User: Which surface of the Clostridium CRISPR type III-B/RAMP module-associated protein Cmr5 does this 76-residue minibinder cover?

Target: MNKREVEKYMPLAINSIIRVMNENESIDKESLELPKEFKGYVSSFGAGIIQSGLLPTVAYFENKDSNSKADRSKITEMIFSMLNKKESYKTYKLLDYLLDNKEDIGEIKENILNIAIALKLAMRTFKFSDK

Starting binder: SKKELRRALKALQGVVNAMEAFWEKDSKKRRDNVRKAMADLKEAGKNNDTMKRQLALLTEIFDDLAAQADEDAALN

This is the structural model for those sequences.
Amino acid sequence: MNKREVEKYMPLAINSIIRVMNENESIDKESLELPKEFKGYVSSFGAGIIQSGLLPTVAYFENKDSNSKADRSKITEMIFSMLNKKESYKTYKLLDYLLDNKEDIGEIKENILNIAIALKLAMRTFKFSDK
Amino acid sequence: SKKELRRALKALQGVVNAMEAFWEKDSKKRRDNVRKAMADLKEAGKNNDTMKRQLALLTEIFDDLAAQADEDAALN
């Protein structure tokens, strides 16, 4: 992990968080509060990559069949938008990108790890709901 | 208010864009653009504690990256 690389992702992380907050009806747009679950989700994403690997972790986060209280796929949506520096298309997600680019997956994994660190740090500058 | 928040978020996007331009090509103009964008965010977000925290963090990061760029240039 390179401090300079993480720092370069920080402004993108802040912007990605705000975009998800503006687009998500369950987030209070006037208070800029994040769902409390997101703090745990970002930590679990990083741990999952280390323990289970990149592809299984991304697949788990993007699985819409779960009855989770908050949407884990918002984490991978933010990560993908930071990776390609654009908004993610709803039907083409981070997992699709990884499967289409498997020959470069080692380099992409390193970038995703730095991005996840930046996202985690950026989230700490926001308020979390106490529900 | 919603209008104040939207203005602050637009100013924040301005800082992000200016910092990316600075990363791509370090120059006096690009650094001045970052500082101007930060001043705009300071005003637009002055009544929002989250925006104040974002500005403080981005300022620290900009100062760190600018100092590192100065060191790199001195070594070349």

Model: It covers a mostly helical face. Binder helices 1 and 3 lie across a nonpolar patch formed by the target's Met10, Pro11, Ile14 and Ile18. Target Arg4, Glu7 and Lys8 make a charged edge at one end, while target Leu32, Thr125 and Phe126 lie toward the other. All structures and outcomes here are computed predictions, with no laboratory measurement behind them.

User: How does Leu57Pro + Ile61Tyr in the binder rate for affinity: positive, negative or null?

Model: Strongly negative, by prediction. Binder Leu57 and Ile61 originally share target Met10 and reach target Thr125 and Glu7 respectively. The variant cannot be placed reliably. Proline may disrupt helix 3 and tyrosine may crowd the interface, but their effects cannot be separated. The starting design stays.

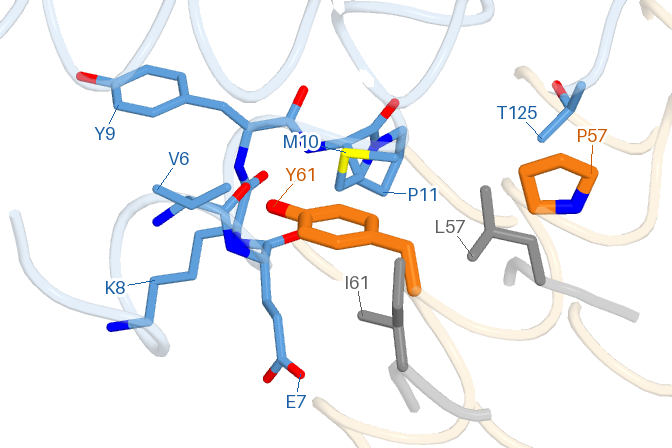
Leu57Pro + Ile61Tyr is overlaid on the earlier pose near target Glu7, Met10 and Thr125, with old side chains gray, new ones orange and target residues blue. Each close-up shows one of several predicted models, with close polar atoms joined by dashes; the text follows the consensus of the predictions, so the two can differ.

User: Does Val16Met + Leu58Gln bind less well than the starting design?

Model: Yes, it is predicted to bind less well and is set aside. Binder Val16 rests against target Pro11 and Asn15, and binder Leu58 against target Pro11 and Ile14. The new contacts are uncertain, but lengthening one side chain while making the other polar plausibly spoils this largely nonpolar fit.

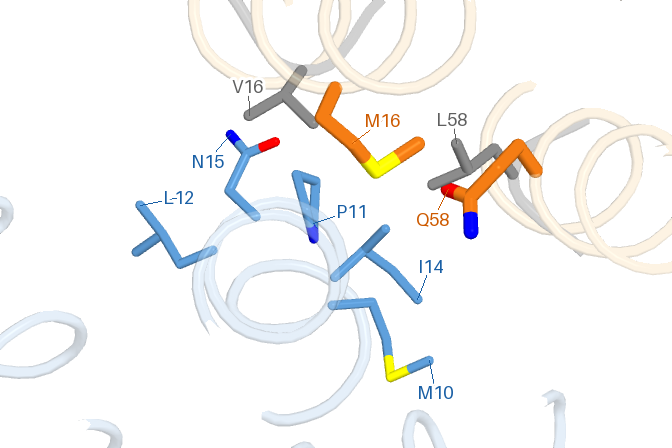
Val16Met + Leu58Gln is shown with target Pro11, Ile14 and Asn15.

User: Which binds more strongly, Gln13Glu + Asn48Ser or the starting design?

Model: Neither; their predictions look equivalent. Binder residue 13 trades a hydrogen bond to target Asn15 for a glancing contact, and binder loop residue 48 stops brushing target Leu32. Neither original contact seems essential, and the starting design remains the reference.

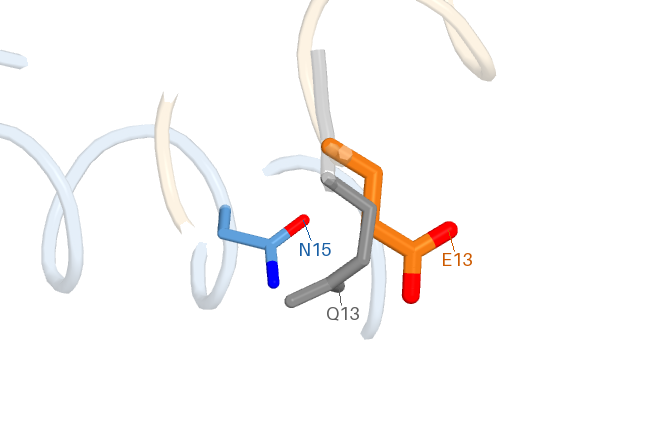
Gln13Glu is shown beside target Asn15.

User: Does Lys3Leu undermine what the starting design does well?

Model: No, it keeps pace in predicted binding, though it is not carried forward. Neither side chain makes lasting contact with the target, which probably explains why removing the charge matters little.

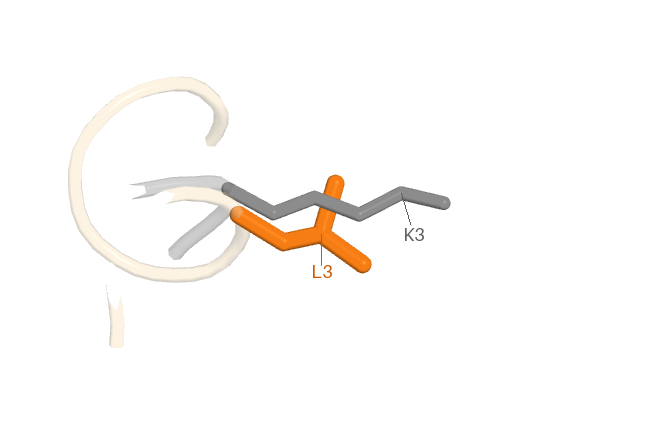
Lys3Leu is shown with no target residue near enough to draw.

User: Could Val16Ile give the binder a tighter hold?

Model: Yes, a much tighter hold is predicted. Like valine, isoleucine sits against target Pro11 and Asn15, and its extra carbon may fill that space better while preserving the branched shape. Binder Arg53 and Gln54 gain packing against target Thr125, although binder Leu12 loses target Ile14 and Ile18, and binder Gln13 loses its hydrogen bond. This becomes the best design so far.

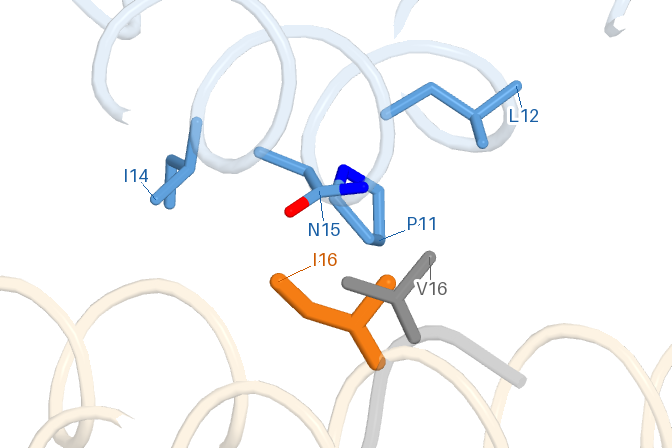
Val16Ile is shown with target Pro11, Ile14 and Asn15.

User: On that background, is Asp72Thr positive, negative or null for affinity?

Model: Negative, according to the prediction, so aspartate stays. Binder Asp72 forms a salt bridge with target Arg4, whereas neutral threonine finds no stable partner. Losing that charge pair is the likely cause, though packing against target Ile27 and Glu7 also lapses elsewhere.

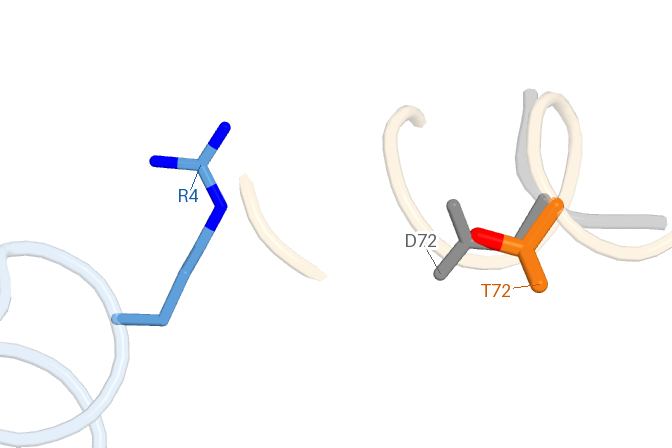
Asp72Thr is shown beside target Arg4.

User: Does Leu5Gln + Leu58Phe bind less well than the best design so far?

Model: Yes, far less well in the prediction, and the pair is dropped. Binder Leu5 lies against target Ile27, while glutamine only grazes target Glu30 and Leu32. Binder Phe58 retains leucine's contacts with target Pro11 and Ile14. Binder Leu9 shifts from target Ile18 and Ile27 to Leu32, and binder Gln54 loses target Phe126. Reduced nonpolar packing around binder position 5 could be responsible, but this pair alone cannot establish that.

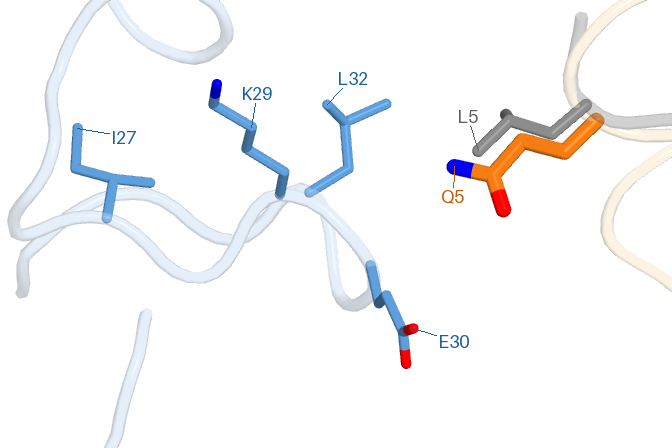
Leu5Gln is shown with target Ile27, Glu30 and Leu32.

User: How does Trp23Ile rank against the best design so far?

Model: The variant is predicted to bind more strongly. Both side chains touch target Lys8 and Pro11, but the smaller one may let helix 1 settle more comfortably. Binder Leu12 regains target Ile18, binder Ile16 reaches target Ile14, and binder Gln13 again hydrogen-bonds to target Asn15, while some packing against target Ile27 and Thr125 disappears. Trp23Ile joins Val16Ile in the best design so far.

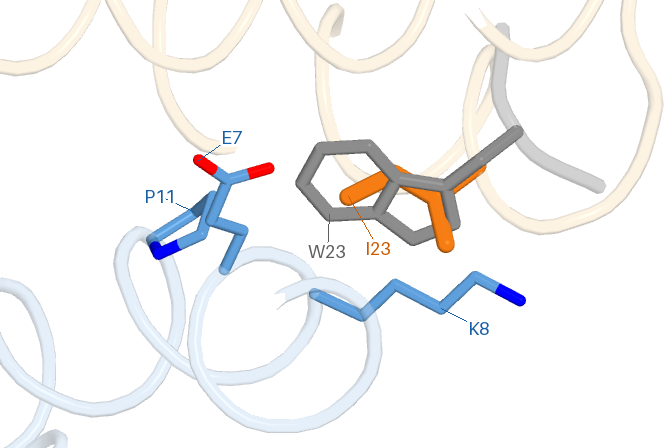
Trp23Ile is shown with target Glu7, Lys8 and Pro11.

User: Does Thr50Tyr undermine what that design does well?

Model: Yes, it severely undermines predicted binding, so threonine stays. Tyrosine meets the same target residues, Leu32 and Phe126, but binder Leu5 loses its own contact with target Leu32. The large ring may be too bulky to sit between these target loop residues without disturbing nearby packing.

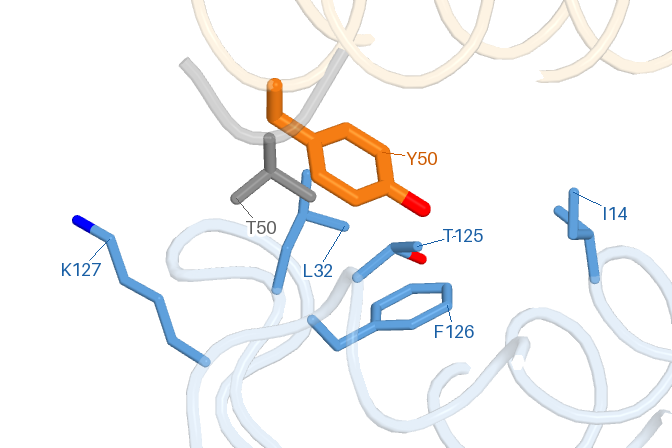
Thr50Tyr is shown with target Leu32, Thr125 and Phe126.

User: Could Glu20Leu tighten the hold?

Model: No, the modelled hold stays similar, and glutamate is retained. Binder Glu20 already touches target Leu12, and leucine adds target Pro11. An additional nonpolar contact does not necessarily improve a design.

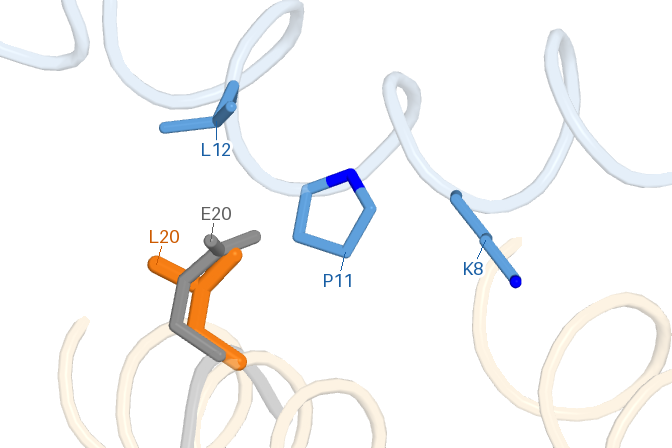
Glu20Leu is shown with target Lys8, Pro11 and Leu12.

User: Rate Leu58Phe alone as positive, negative or null for affinity.

Model: Null is the prediction, so leucine stays. The ring keeps the contacts with target Pro11 and Ile14. Elsewhere, binder Arg53 gains packing against target Thr125, while a contact with target Ile18 and hydrogen bonds to target Asn15 and Thr125 are lost. This tolerance points toward Leu5Gln as the problem in the earlier pair, although that design still had binder Trp23.

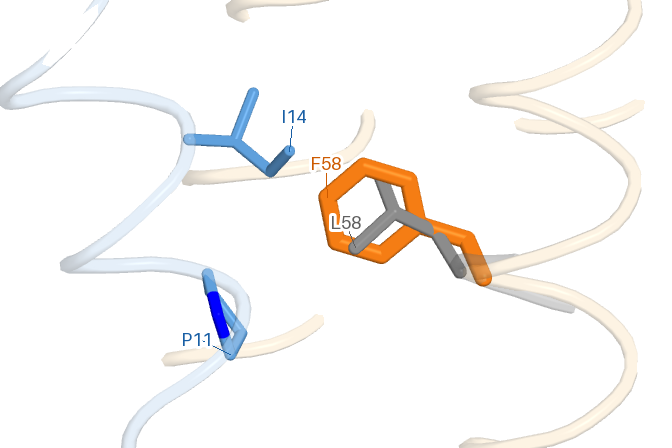
Leu58Phe is shown with target Pro11 and Ile14.

User: Does Gln54Ile + Ile61Ala bind less well than the best design so far?

Model: No, it is predicted to bind better. Binder Ile54 gives up glutamine's hydrogen bonds to target Thr125 but still meets target Ile14 and Phe126, which suit a nonpolar partner. Binder Ala61 keeps target Glu7 and releases target Met10. Binder Leu58 switches from target Ile14 to Met10, and binder Leu57 reaches target Ala122, while helix 1 loses some contact with target Ile14 and Asn15. Helix 3 may seat better, but neither mutation can be credited alone. Both are carried forward.

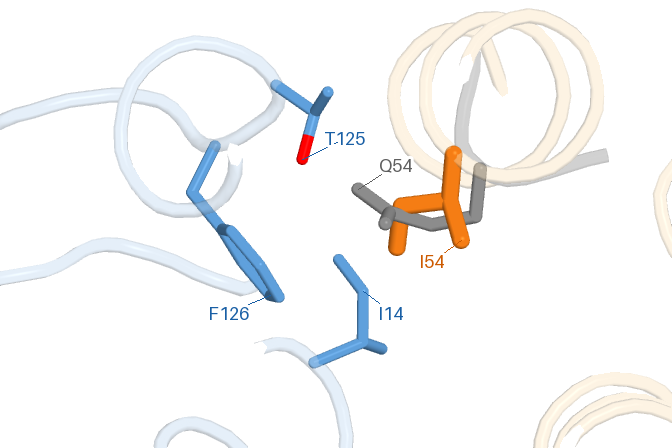
Gln54Ile is shown with target Ile14, Thr125 and Phe126.

User: Which binds more strongly, Leu12Phe + Glu60Trp or that updated design?

Model: The best design so far has the stronger predicted binding and stays. Binder Phe12 adds target Asn15 to leucine's contacts with target Ile14 and Ile18. Binder Trp60 lies against target Glu7, removing a pairing of like charges. However, binder Ile16 loses target Asn15 and binder Leu65 loses target Arg4. The bulky rings may displace useful neighbours, though their separate effects are unknown.

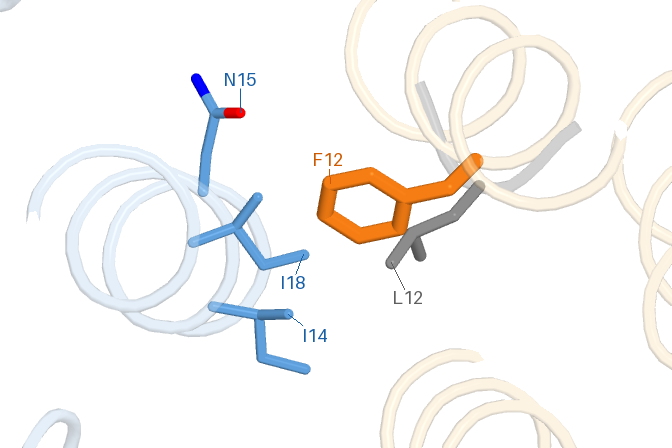
Leu12Phe is shown with target Ile14, Asn15 and Ile18.

User: Does Leu5Lys + Ile16Gln undermine the existing fit?

Model: Yes, it weakens predicted binding and is left out. Binder Leu5 touches target Glu30 and Leu32; lysine keeps only the former, adding a hydrogen bond to its backbone. Binder Gln16 remains against target Pro11 and Asn15. Both mutations put polar groups where hydrocarbon had packed, and either could account for the loss.

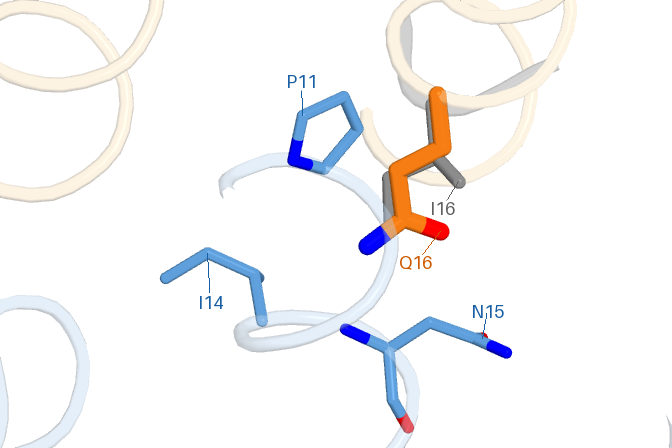
Ile16Gln is shown with target Pro11, Ile14 and Asn15.

User: Could Ile16Val + Gln68Glu give a tighter hold?

Model: No, the expected hold is similar, and neither is adopted. Valine still meets target Pro11 and Asn15, while glutamate adds a salt bridge to glutamine's packing against target Arg4. Since isoleucine was much better than valine earlier, the new charge pair may offset a loss, but Gln68Glu is not assessed alone.

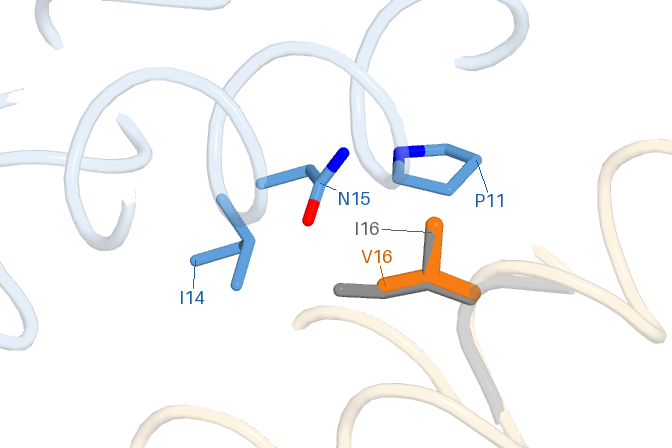
Ile16Val is shown with target Pro11, Ile14 and Asn15.

User: Is Arg53Ser + Ala61Leu positive, negative or null for affinity?

Model: The computed effect is negative, so the pair is dropped. Serine still touches target Thr125 but lacks arginine's hydrogen bond to its backbone. Binder Leu61 reaches target Met10 as well as Glu7, while binder Leu58 loses target Met10 and binder Leu57 loses target Ala122. The missing hydrogen bond, the renewed bulk or both could explain it.

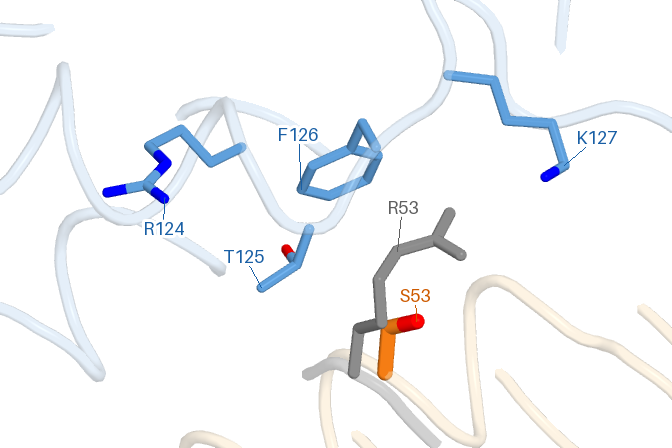
Arg53Ser is shown with target Arg124, Thr125 and Phe126.

User: Does Leu65Gln bind less well than the best design so far?

Model: No, about as well by prediction. Leucine lies along target Arg4, Glu7 and Lys8, whereas glutamine hydrogen-bonds to the backbone of target Arg4. At this polar edge, one interaction may substitute for the other. Leucine is retained.

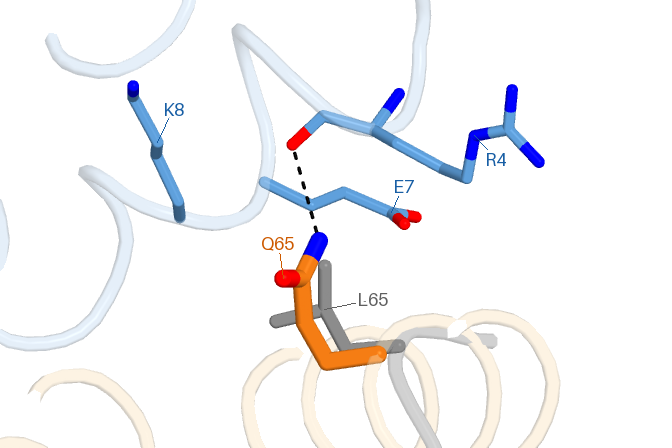
Leu65Gln is shown with target Arg4, Glu7 and Lys8.

User: Rank Ala61Ser against the best design so far: which binds more strongly?

Model: Neither; they are predicted to be equivalent, and alanine stays. Both small side chains touch target Glu7, and the added hydroxyl appears to fit without offering an advantage.

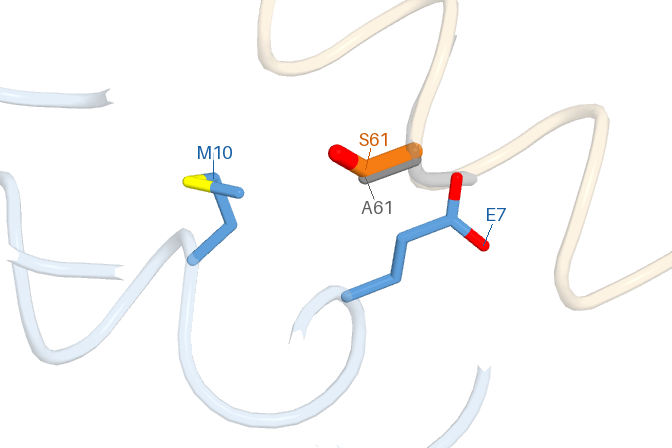
Ala61Ser is shown with target Glu7 and Met10.

User: Which design is best overall?

Model: The one carrying Val16Ile + Trp23Ile + Gln54Ile + Ile61Ala. Its predicted binding is far better than the starting design's, and its interface is modelled with confidence.

Final binder: SKKELRRALKALQGVINAMEAFIEKDSKKRRDNVRKAMADLKEAGKNNDTMKRILALLTEAFDDLAAQADEDAALN

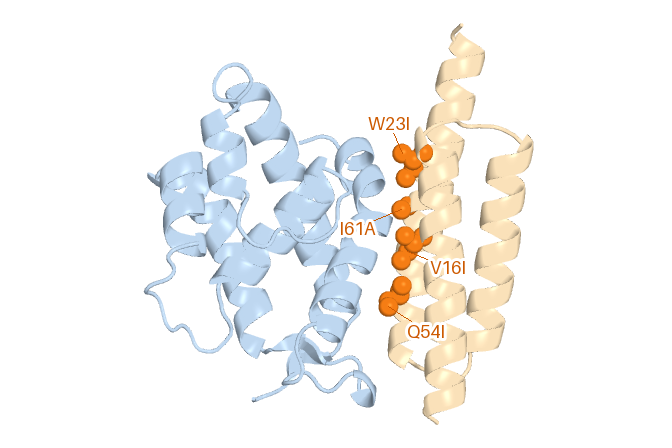
The whole complex shows the target in pale blue and the binder in pale orange, with side chains that differ from the start as orange spheres.

User: What does this target want from a binder?

Model: The predictions favor medium-sized nonpolar side chains over the target's central patch. On binder helix 1, that means Ile16 and Ile23 around target Pro11, each supported by a single mutation, with leucines at binder positions 5, 9 and 12 covering target Leu32, Ile18 and Ile14. On helix 3, they favor binder Ile54 against target Ile14 and Phe126, combined with a small alanine or serine at binder position 61. Binder Leu57 and Leu58 then cover target Met10.

At the edges, they favor compact binder Thr50 beside target Leu32 and Phe126, and acidic binder Asp72 opposite target Arg4. Binder Arg53's hydrogen bond to the backbone of target Thr125 may also be worth keeping. Binder positions 3, 13, 20, 48 and 65 tolerate the replacements tried, and position 58 accepts phenylalanine.

The clearest things to avoid in the binder are tyrosine at 50 and loss of the acid at 72. Proline at 57, polar residues at 5, 16 or 58, and added bulk at 12, 60 or 61 also look unfavorable, as does methionine at 16, although that evidence comes only from paired mutations.